The target is a protein adenylyltransferase from Methanospirillum, possibly a single domain of it.

Target sequence: MTSAIKSEEIFSTLHHSLNVVKERYHVDKLALFGSRARGDAHDDSDIDILVDFAPGADLLDLSGLKLYYEDIFGRTVDVVPRRAIRQELREAILADAIEI

Starting nanobody, numbered sequentially along the chain: DVQLVESGGGLVNPGGSLRLSCAASGRTDSILWMGWFRQAPGKEREFVVAINLFGVTKDAVSLEGRFTISRDNAKNTVYLQINSLRPEDTAVYYCASPGVVTASEAGNEANVDYWGQGTLVTVSS

A model of the two together, with the target as the first chain:
Amino acid sequence: MTSAIKSEEIFSTLHHSLNVVKERYHVDKLALFGSRARGDAHDDSDIDILVDFAPGADLLDLSGLKLYYEDIFGRTVDVVPRRAIRQELREAILADAIEI
Amino acid sequence: DVQLVESGGGLVNPGGSLRLSCAASGRTDSILWMGWFRQAPGKEREFVVAINLFGVTKDAVSLEGRFTISRDNAKNTVYLQINSLRPEDTAVYYCASPGVVTASEAGNEANVDYWGQGTLVTVSS
């Protein structure tokens, strides 16, 4: 009955929503990272999204983007601005990232 | 370049049940939502239920849980189980695929990118 959610389905959804989120939430670029990008996620695992915001974006854009994708994916989405990556995690996150 | 094909319509008695199917073909990698609208004779087409790739569902408030949607992503197919059928459920049931939208937006006919041909459900009175 229930199929495992594939990373390619997440990627396709992010790809097809990109223009909407660029306009609605001042997004410049998106990438998928973490366990969903590596392919070792469980069905209920968080979806980790790396974002570059365009100039003029604010905290409402960040929270709005998170809620938008949580509504679509039906599970927790962690939206992380590139500028907010902790230095000690930066190399690992960027090594996994798949640009949208 | 997406085609939606419904099946399973027919004549049923009040209180009965019916299962509709909708299979998608073509560029199915772009399909987030699949769902159902219906149009009773003399009425406007109305939203019934939808489900997305990730299992998120949206139901029309007035349907009292009698309509259950499920989805087989491997077959690109959704199923609509209609229970406790009433004469007012008589309608043409249309499979529909909205674009990449939220659940609250999925029930808006204006957001539908692809429609099926419709399948008639008749509940005898």
């Amino acid at each position: 009955m229930t199929s495992a959610i594939k990373s390619e389905e997440i990627f396709s959804t992010l790809h097809h929503s990109l223009n909407v989120v660029k306009e609605r939430y001042h997004v410049d670029k998106l990438a998928l990272f973490g366990s969903r990008a590596r392919g070792d996620a469980h069905d209920d695992s968080d979806i980790d999204i790396l974002v570059d915001f365009a100039p003029g974006a604010d905290l409402l854009d960040l929270s709005g983007l998170k809620l938008y994708y949580e509504d679509i994916f039906g599970r927790t989405v962690d939206v992380v601005p590139r500028r907010a990556i902790r230095q000690e995690l930066r190399e690992a996150i960027l090594a996994d990232a798949i640009e949208i | 370049d997406v085609q939606l094909v419904e099946s399973g319509g027919g004549l049923v008695n009040p209180g009965g049940s019916l299962r509709l199917s909708c299979a998608a073909s073509g560029r199915t990698d772009s399909i987030l939502w699949m769902g159902w609208f219906r149009q009773a004779p003399g009425k406007e087409r109305e939203f019934v239920v939808a489900i997305n790739l990730f299992g998120v569902t949206k139901d029309a408030v007035s349907l009292e849980g009698r309509f259950t949607i499920s989805r087989d992503n491997a077959k690109n197919t959704v199923y609509l189980q209609i229970n406790s059928l009433r004469p007012e459920d008589t309608a043409v049931y249309y499979c529909a695929s909205p674009g990449v939208v939220t659940a609250s937006e999925a029930g808006n006919e204006a957001n539908v990118d692809y429609w099926g041909q419709g399948t008639l459900v008749t509940v005898s009175s």

All structures and binding outcomes here are computed predictions, not measurements.

The first trial makes Asp29→Ser/Phe54→Tyr in the nanobody. Asp29, in CDR1, hydrogen-bonds through its backbone to target Ser12, while Phe54, in CDR2, lies against target Ile5, Glu9, Ile10, Thr13, Ile72 and Phe73. What's the verdict on this pair?

Favourable: predicted binding improves, and this becomes the template for further substitutions. Ser29 keeps the backbone bond. Tyr54 leaves Ile10 but retains most of the packing, adding hydrogen bonds to Thr13 and the Glu9 backbone, and one from its own backbone to Arg75. Tyrosine plausibly suits a hydrophobic patch with a polar rim, though either substitution could contribute.

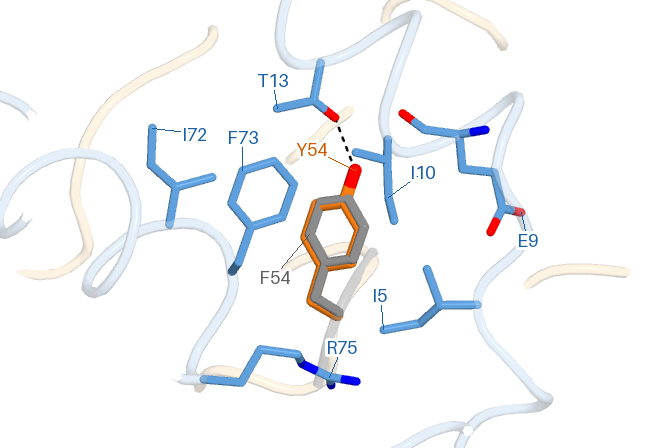
Phe54→Tyr among target Ile5, Glu9, Ile10, Thr13, Ile72, Phe73 and Arg75, with the old side chain gray, the new one orange and target residues blue. Here and below, any dashes link polar atoms that lie close in one sampled model; the description keeps to bonds found in a majority of the models.

Ser29→Gly/Tyr54→Arg replaces both the serine bonded to target Ser12 and the ring in that patch. Is the variant predicted to strengthen or weaken binding?

To weaken it greatly, leaving no reliable binding pose. Arginine probably fits poorly among the target's isoleucines and Phe73, and glycine may also loosen CDR1.

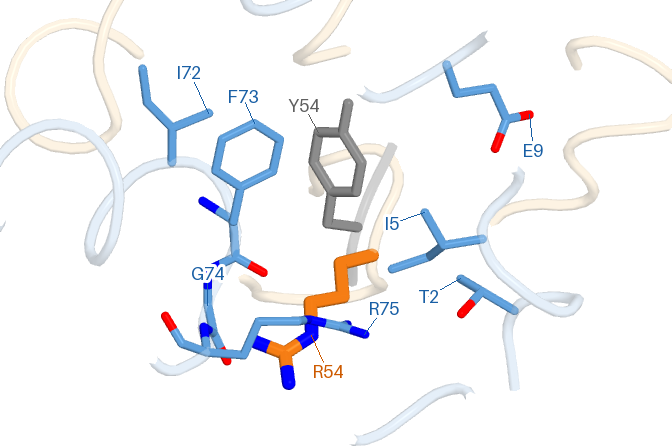
Tyr54→Arg overlaid on the earlier pose, near target Ile5, Glu9, Ile72, Phe73 and Arg75.

Leu32→Phe/Tyr54→Glu changes the same tyrosine and a CDR1 leucine that rests on target Ile72. Which better describes the variant, a stronger binder than the template or a weaker one?

A far weaker one in the prediction, with its placement uncertain. Glutamate would bring negative charge into a hydrophobic patch beside target Glu9, while phenylalanine might crowd Ile72. Their effects cannot be separated.

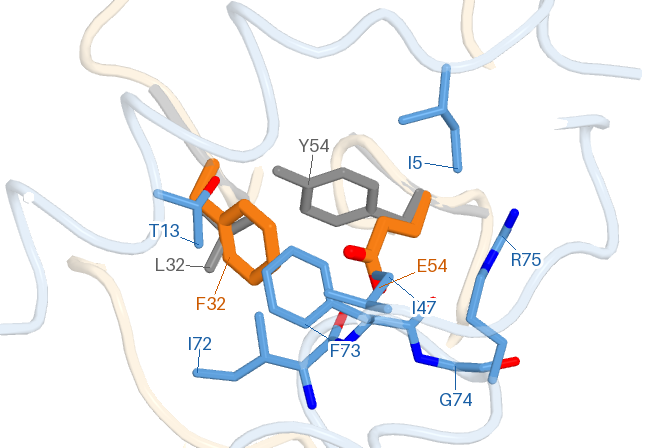
Leu32→Phe/Tyr54→Glu superimposed on the earlier pose, near target Ile5, Thr13, Ile72, Phe73 and Arg75.

Tyr54→Arg/Ser104→Ala pairs replacement of the ring with a change at a CDR3 serine that has no lasting target contact. Which direction does predicted affinity move?

Steeply downward, again without a dependable pose. Losing Tyr54 is common to this trial and the previous two, making it the likeliest cause, although it is never tested alone.

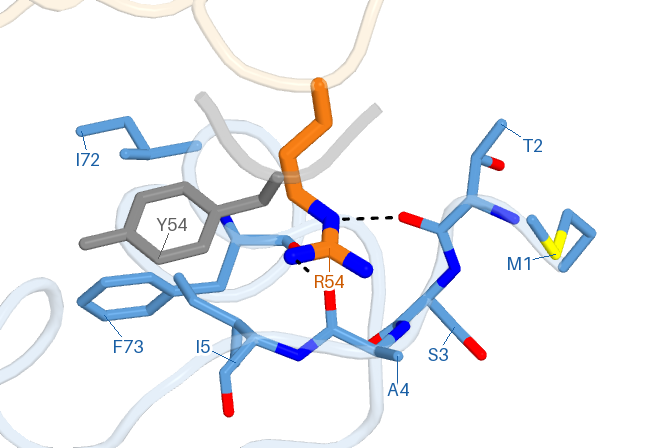
Tyr54→Arg with target Met1, Thr2, Ser3, Ala4, Ile5, Ile72 and Phe73.

Pro98→Tyr alters a CDR3 residue that makes no consistent contact with the target. How would you characterise the outcome?

Improved predicted binding, and the template takes up Tyr98. The tyrosine makes no consistent contact either, but nanobody Val100, already against target His16 and Ser17, now also reaches Thr13 and Ile72. Replacing the rigid proline may let the loop settle more closely onto the target.

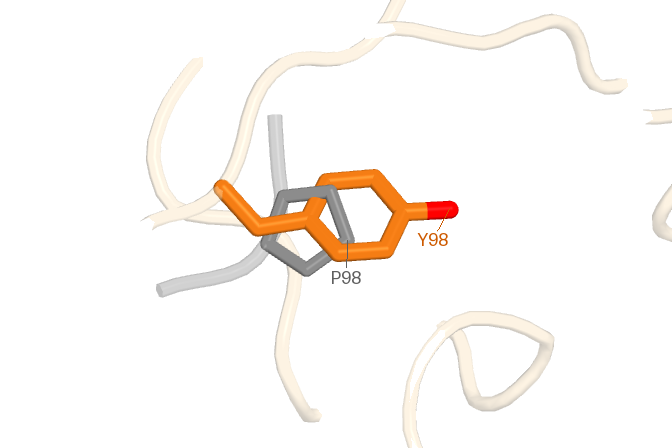
Pro98→Tyr, with no target residue close enough to be drawn.

Ala103→Arg/Gly107→Val also falls in CDR3. Ala103 hydrogen-bonds through its backbone to target Asp71, while Gly107 has no stable partner on the target. What does the pair do to binding?

It strengthens predicted binding, and both substitutions join the template. Arg103 keeps the backbone bond and adds a salt bridge to Asp71, while Val107 stays off the interface. Nanobody Ser29 loses its bond to Ser12, and nanobody Thr102 no longer touches Asp71. The charge pairing may outweigh those losses, though valine could also help by restraining the loop.

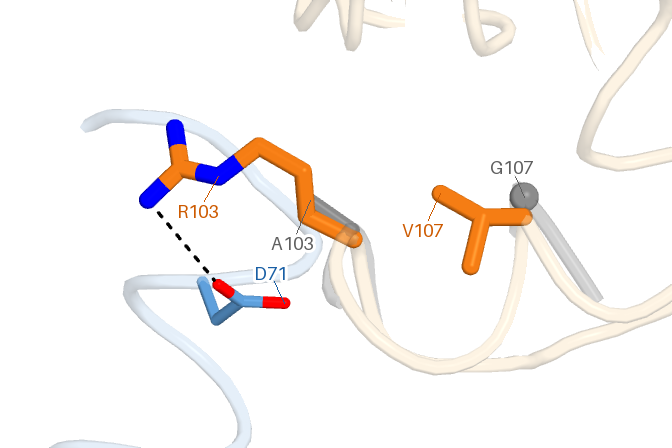
Ala103→Arg/Gly107→Val with target Asp71.

Ser30→Gln/Leu53→Trp enlarges a CDR1 serine that only grazes target His16 and a CDR2 leucine that leans on target Glu9. What's the verdict here?

Strongly unfavourable, with much weaker predicted binding. Gln30 still only grazes His16. Trp53 keeps contact with Glu9 and adds a hydrogen bond to it, but nanobody Tyr54 loses its packing against Thr13. The bulky indole may unseat its neighbour, though glutamine could share responsibility.

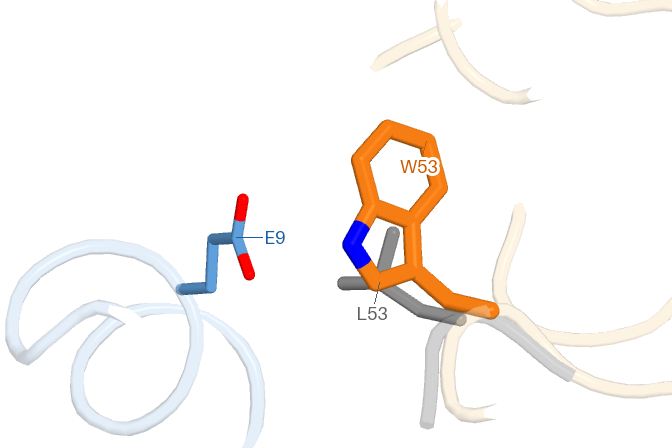
Leu53→Trp beside target Glu9.

Ser30→Arg puts a long, positive side chain where serine brushes target His16. Should it strengthen or weaken binding?

It is predicted to weaken it. Arg30 lies against His16, and nanobody Arg103 packs more closely with Asp71, so the contacts do not explain the decline. One possibility is that the charge is partly buried with no acidic partner.

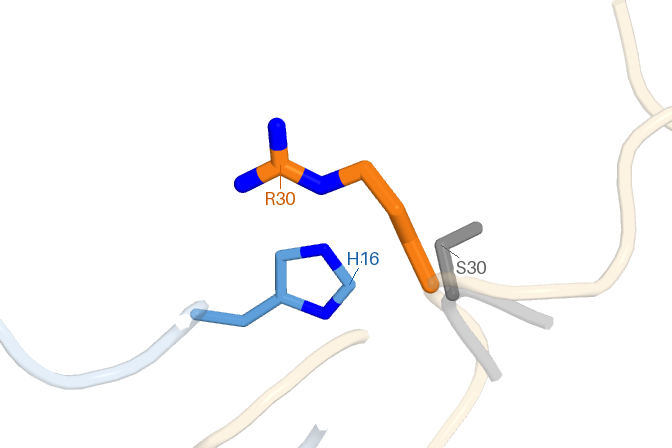
Ser30→Arg beside target His16.

Ser30→Phe offers an aromatic ring at the same glancing contact with target His16. Is this a stronger binder than the template, or a weaker one?

Neither; it is predicted to bind about equally, and Ser30 stays. Phe30 spreads over target Ser12, Thr13 and His16, but covering this fairly polar surface apparently earns little.

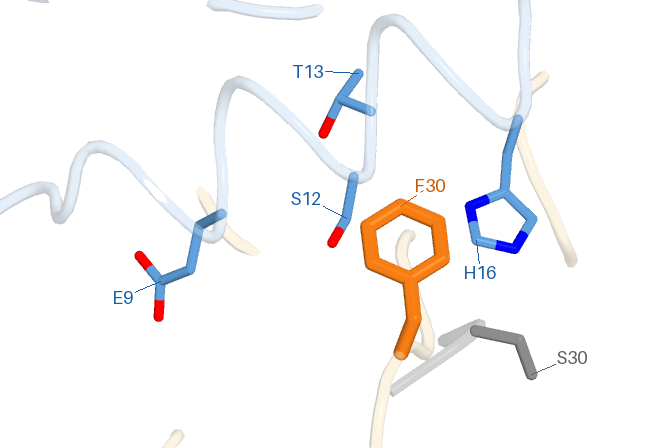
Ser30→Phe with target Glu9, Ser12, Thr13 and His16.

Val100→Lys/Arg103→His changes the valine nestled against target Thr13, His16, Ser17 and Ile72, along with the arginine paired with target Asp71. Which way does predicted affinity move?

Sharply downward, and no convincing pose remains. Lysine would force a long, charged chain into a site that a compact hydrophobe fills, while shorter, mostly neutral histidine is unlikely to sustain the salt bridge. Either could be responsible.

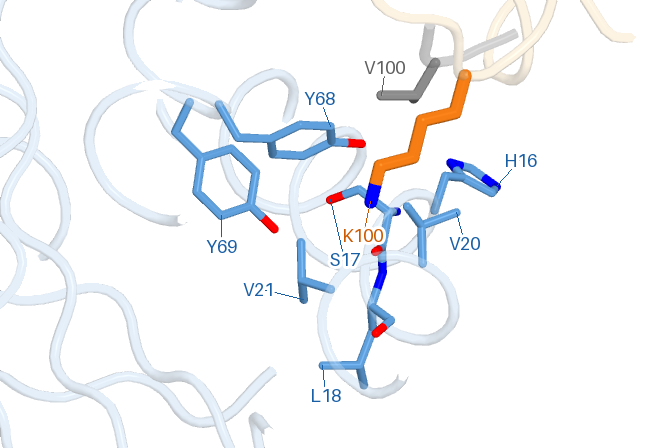
Val100→Lys placed on the earlier pose, near target His16, Ser17, Val20, Tyr68 and Tyr69.

Thr102→His replaces a small CDR3 residue that sits against target Tyr68. How would you describe the effect on binding?

Severely impaired, in the model. His102 keeps no lasting target contact, and nanobody Val100 loses Ile72. The imidazole probably cannot fit where threonine does and disturbs the surrounding loop.

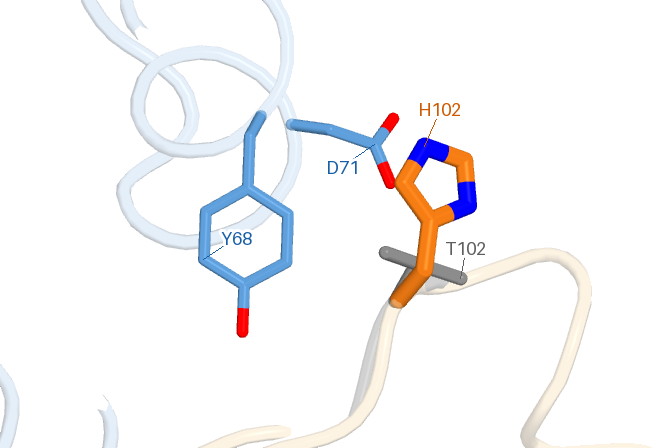
Thr102→His with target Tyr68 and Asp71.

Glu105→Ile exchanges the CDR3 glutamate that forms a salt bridge with target Arg24 for a hydrophobic residue. What does that do to binding?

It weakens predicted binding drastically, with no trustworthy pose. Isoleucine cannot pair with arginine's charge, and since this is the only substitution, the salt bridge looks like an important anchor.

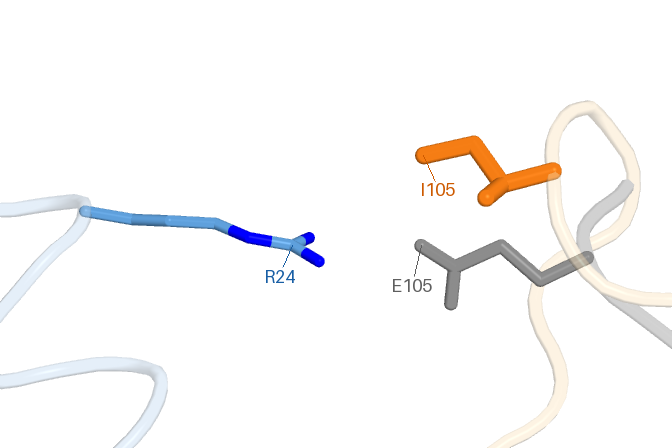
Glu105→Ile overlaid on the earlier pose, beside target Arg24.

Thr102→Asn/Glu105→Ile alters both the contact with target Tyr68 and the bridge to target Arg24. What's the verdict on the combination?

Very unfavourable: predicted binding is far weaker and the pose is again uncertain. Ile105 does this alone, so the trial shows only that asparagine fails to compensate.

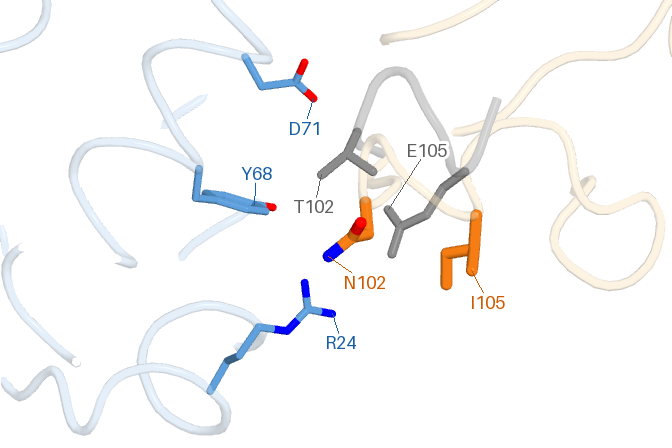
Thr102→Asn/Glu105→Ile with target Arg24, Tyr68 and Asp71.

Leu53→Pro replaces the leucine resting on target Glu9, immediately before nanobody Tyr54. Is it predicted to strengthen or weaken binding?

To weaken it. Pro53 still touches Glu9, but the pose shifts. Tyr54 gains packing and a hydrogen bond with target Ile10, and nanobody Asn73 bonds to the backbone of target Ser3. However, Tyr54 leaves Ile72, and nanobody Val100 leaves Thr13 and His16. Proline's constrained backbone probably reshapes CDR2, trading central contacts for less useful ones.

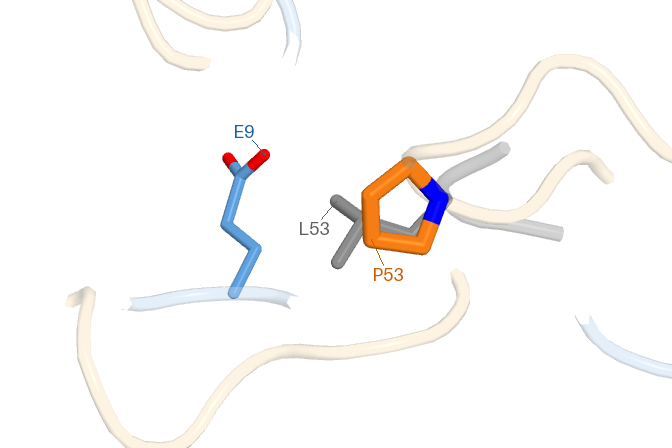
Leu53→Pro beside target Glu9.

Ser30→Gly removes the side chain that skims target His16. Does it make a stronger or a weaker binder?

Neither; predicted binding is about the same, and the template stands. Gly30 also only skims His16. With glycine and phenylalanine both tolerated, this position appears to contribute little.

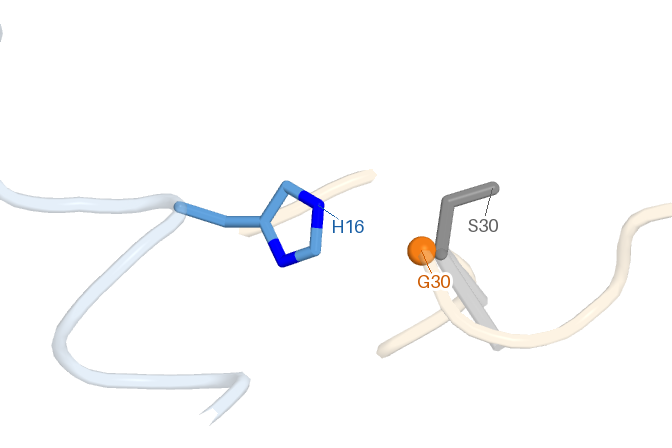
Ser30→Gly beside target His16.

Leu53→Ala trims the side chain lying against target Glu9. Where does predicted affinity go?

Nowhere notable, so Leu53 is retained. Ala53 makes only faint contact with Glu9, suggesting that this packing is dispensable. The losses in the tryptophan and proline variants more likely reflect disturbance of the neighbouring interface.

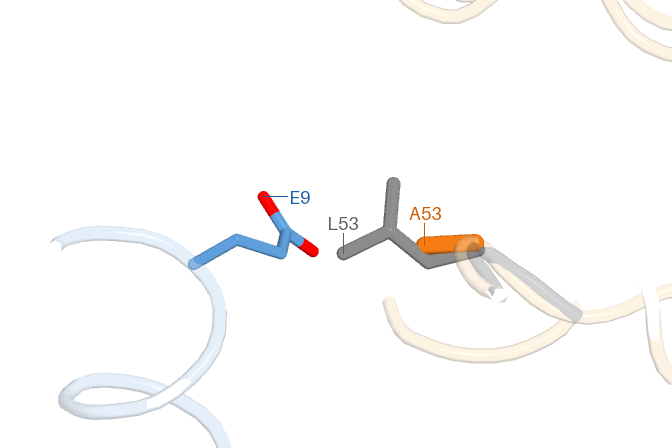
Leu53→Ala beside target Glu9.

The best design overall comes from the sixth trial and carries Asp29→Ser/Phe54→Tyr/Pro98→Tyr/Ala103→Arg/Gly107→Val. It is predicted to bind far better than the starting nanobody, with a confidently modelled interface.

Final sequence: DVQLVESGGGLVNPGGSLRLSCAASGRTSSILWMGWFRQAPGKEREFVVAINLYGVTKDAVSLEGRFTISRDNAKNTVYLQINSLRPEDTAVYYCASYGVVTRSEAVNEANVDYWGQGTLVTVSS

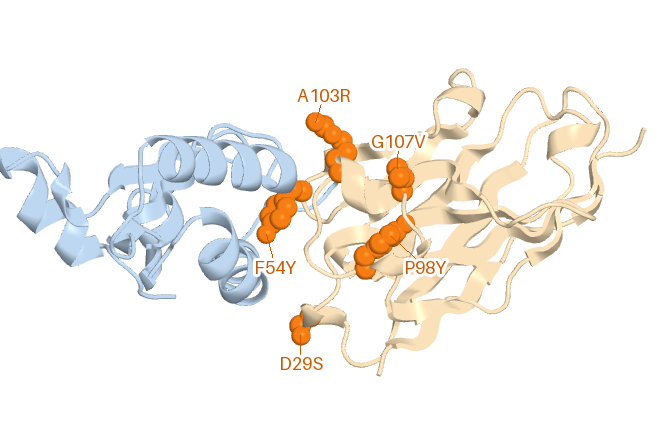
The whole final complex, with the target pale blue, the nanobody pale orange and side chains that differ from the start as orange spheres.

For this target, the predictions favour an interface carried by CDR2 and CDR3. Nanobody position 54 suits an aromatic ring that covers target Ile5, Ile72 and Phe73 and can hydrogen-bond at the rim, as tyrosine does. Nearby, nanobody Asn52 bonds to the backbone of target Ile72, though it is never varied. CDR3 fares best with a compact hydrophobe at 100, small threonine at 102 against target Tyr68, a positive side chain at 103 for target Asp71 and a negative one at 105 for target Arg24. Tyrosine is preferred to proline at 98, apparently through loop shape.

The predictions discourage charged residues at nanobody positions 54 and 100, histidine at 102, losing the acid at 105, proline and probably great bulk at 53, and arginine at 30. Positions 30 and 53 otherwise allow some latitude, but added contacts there bring no predicted gain.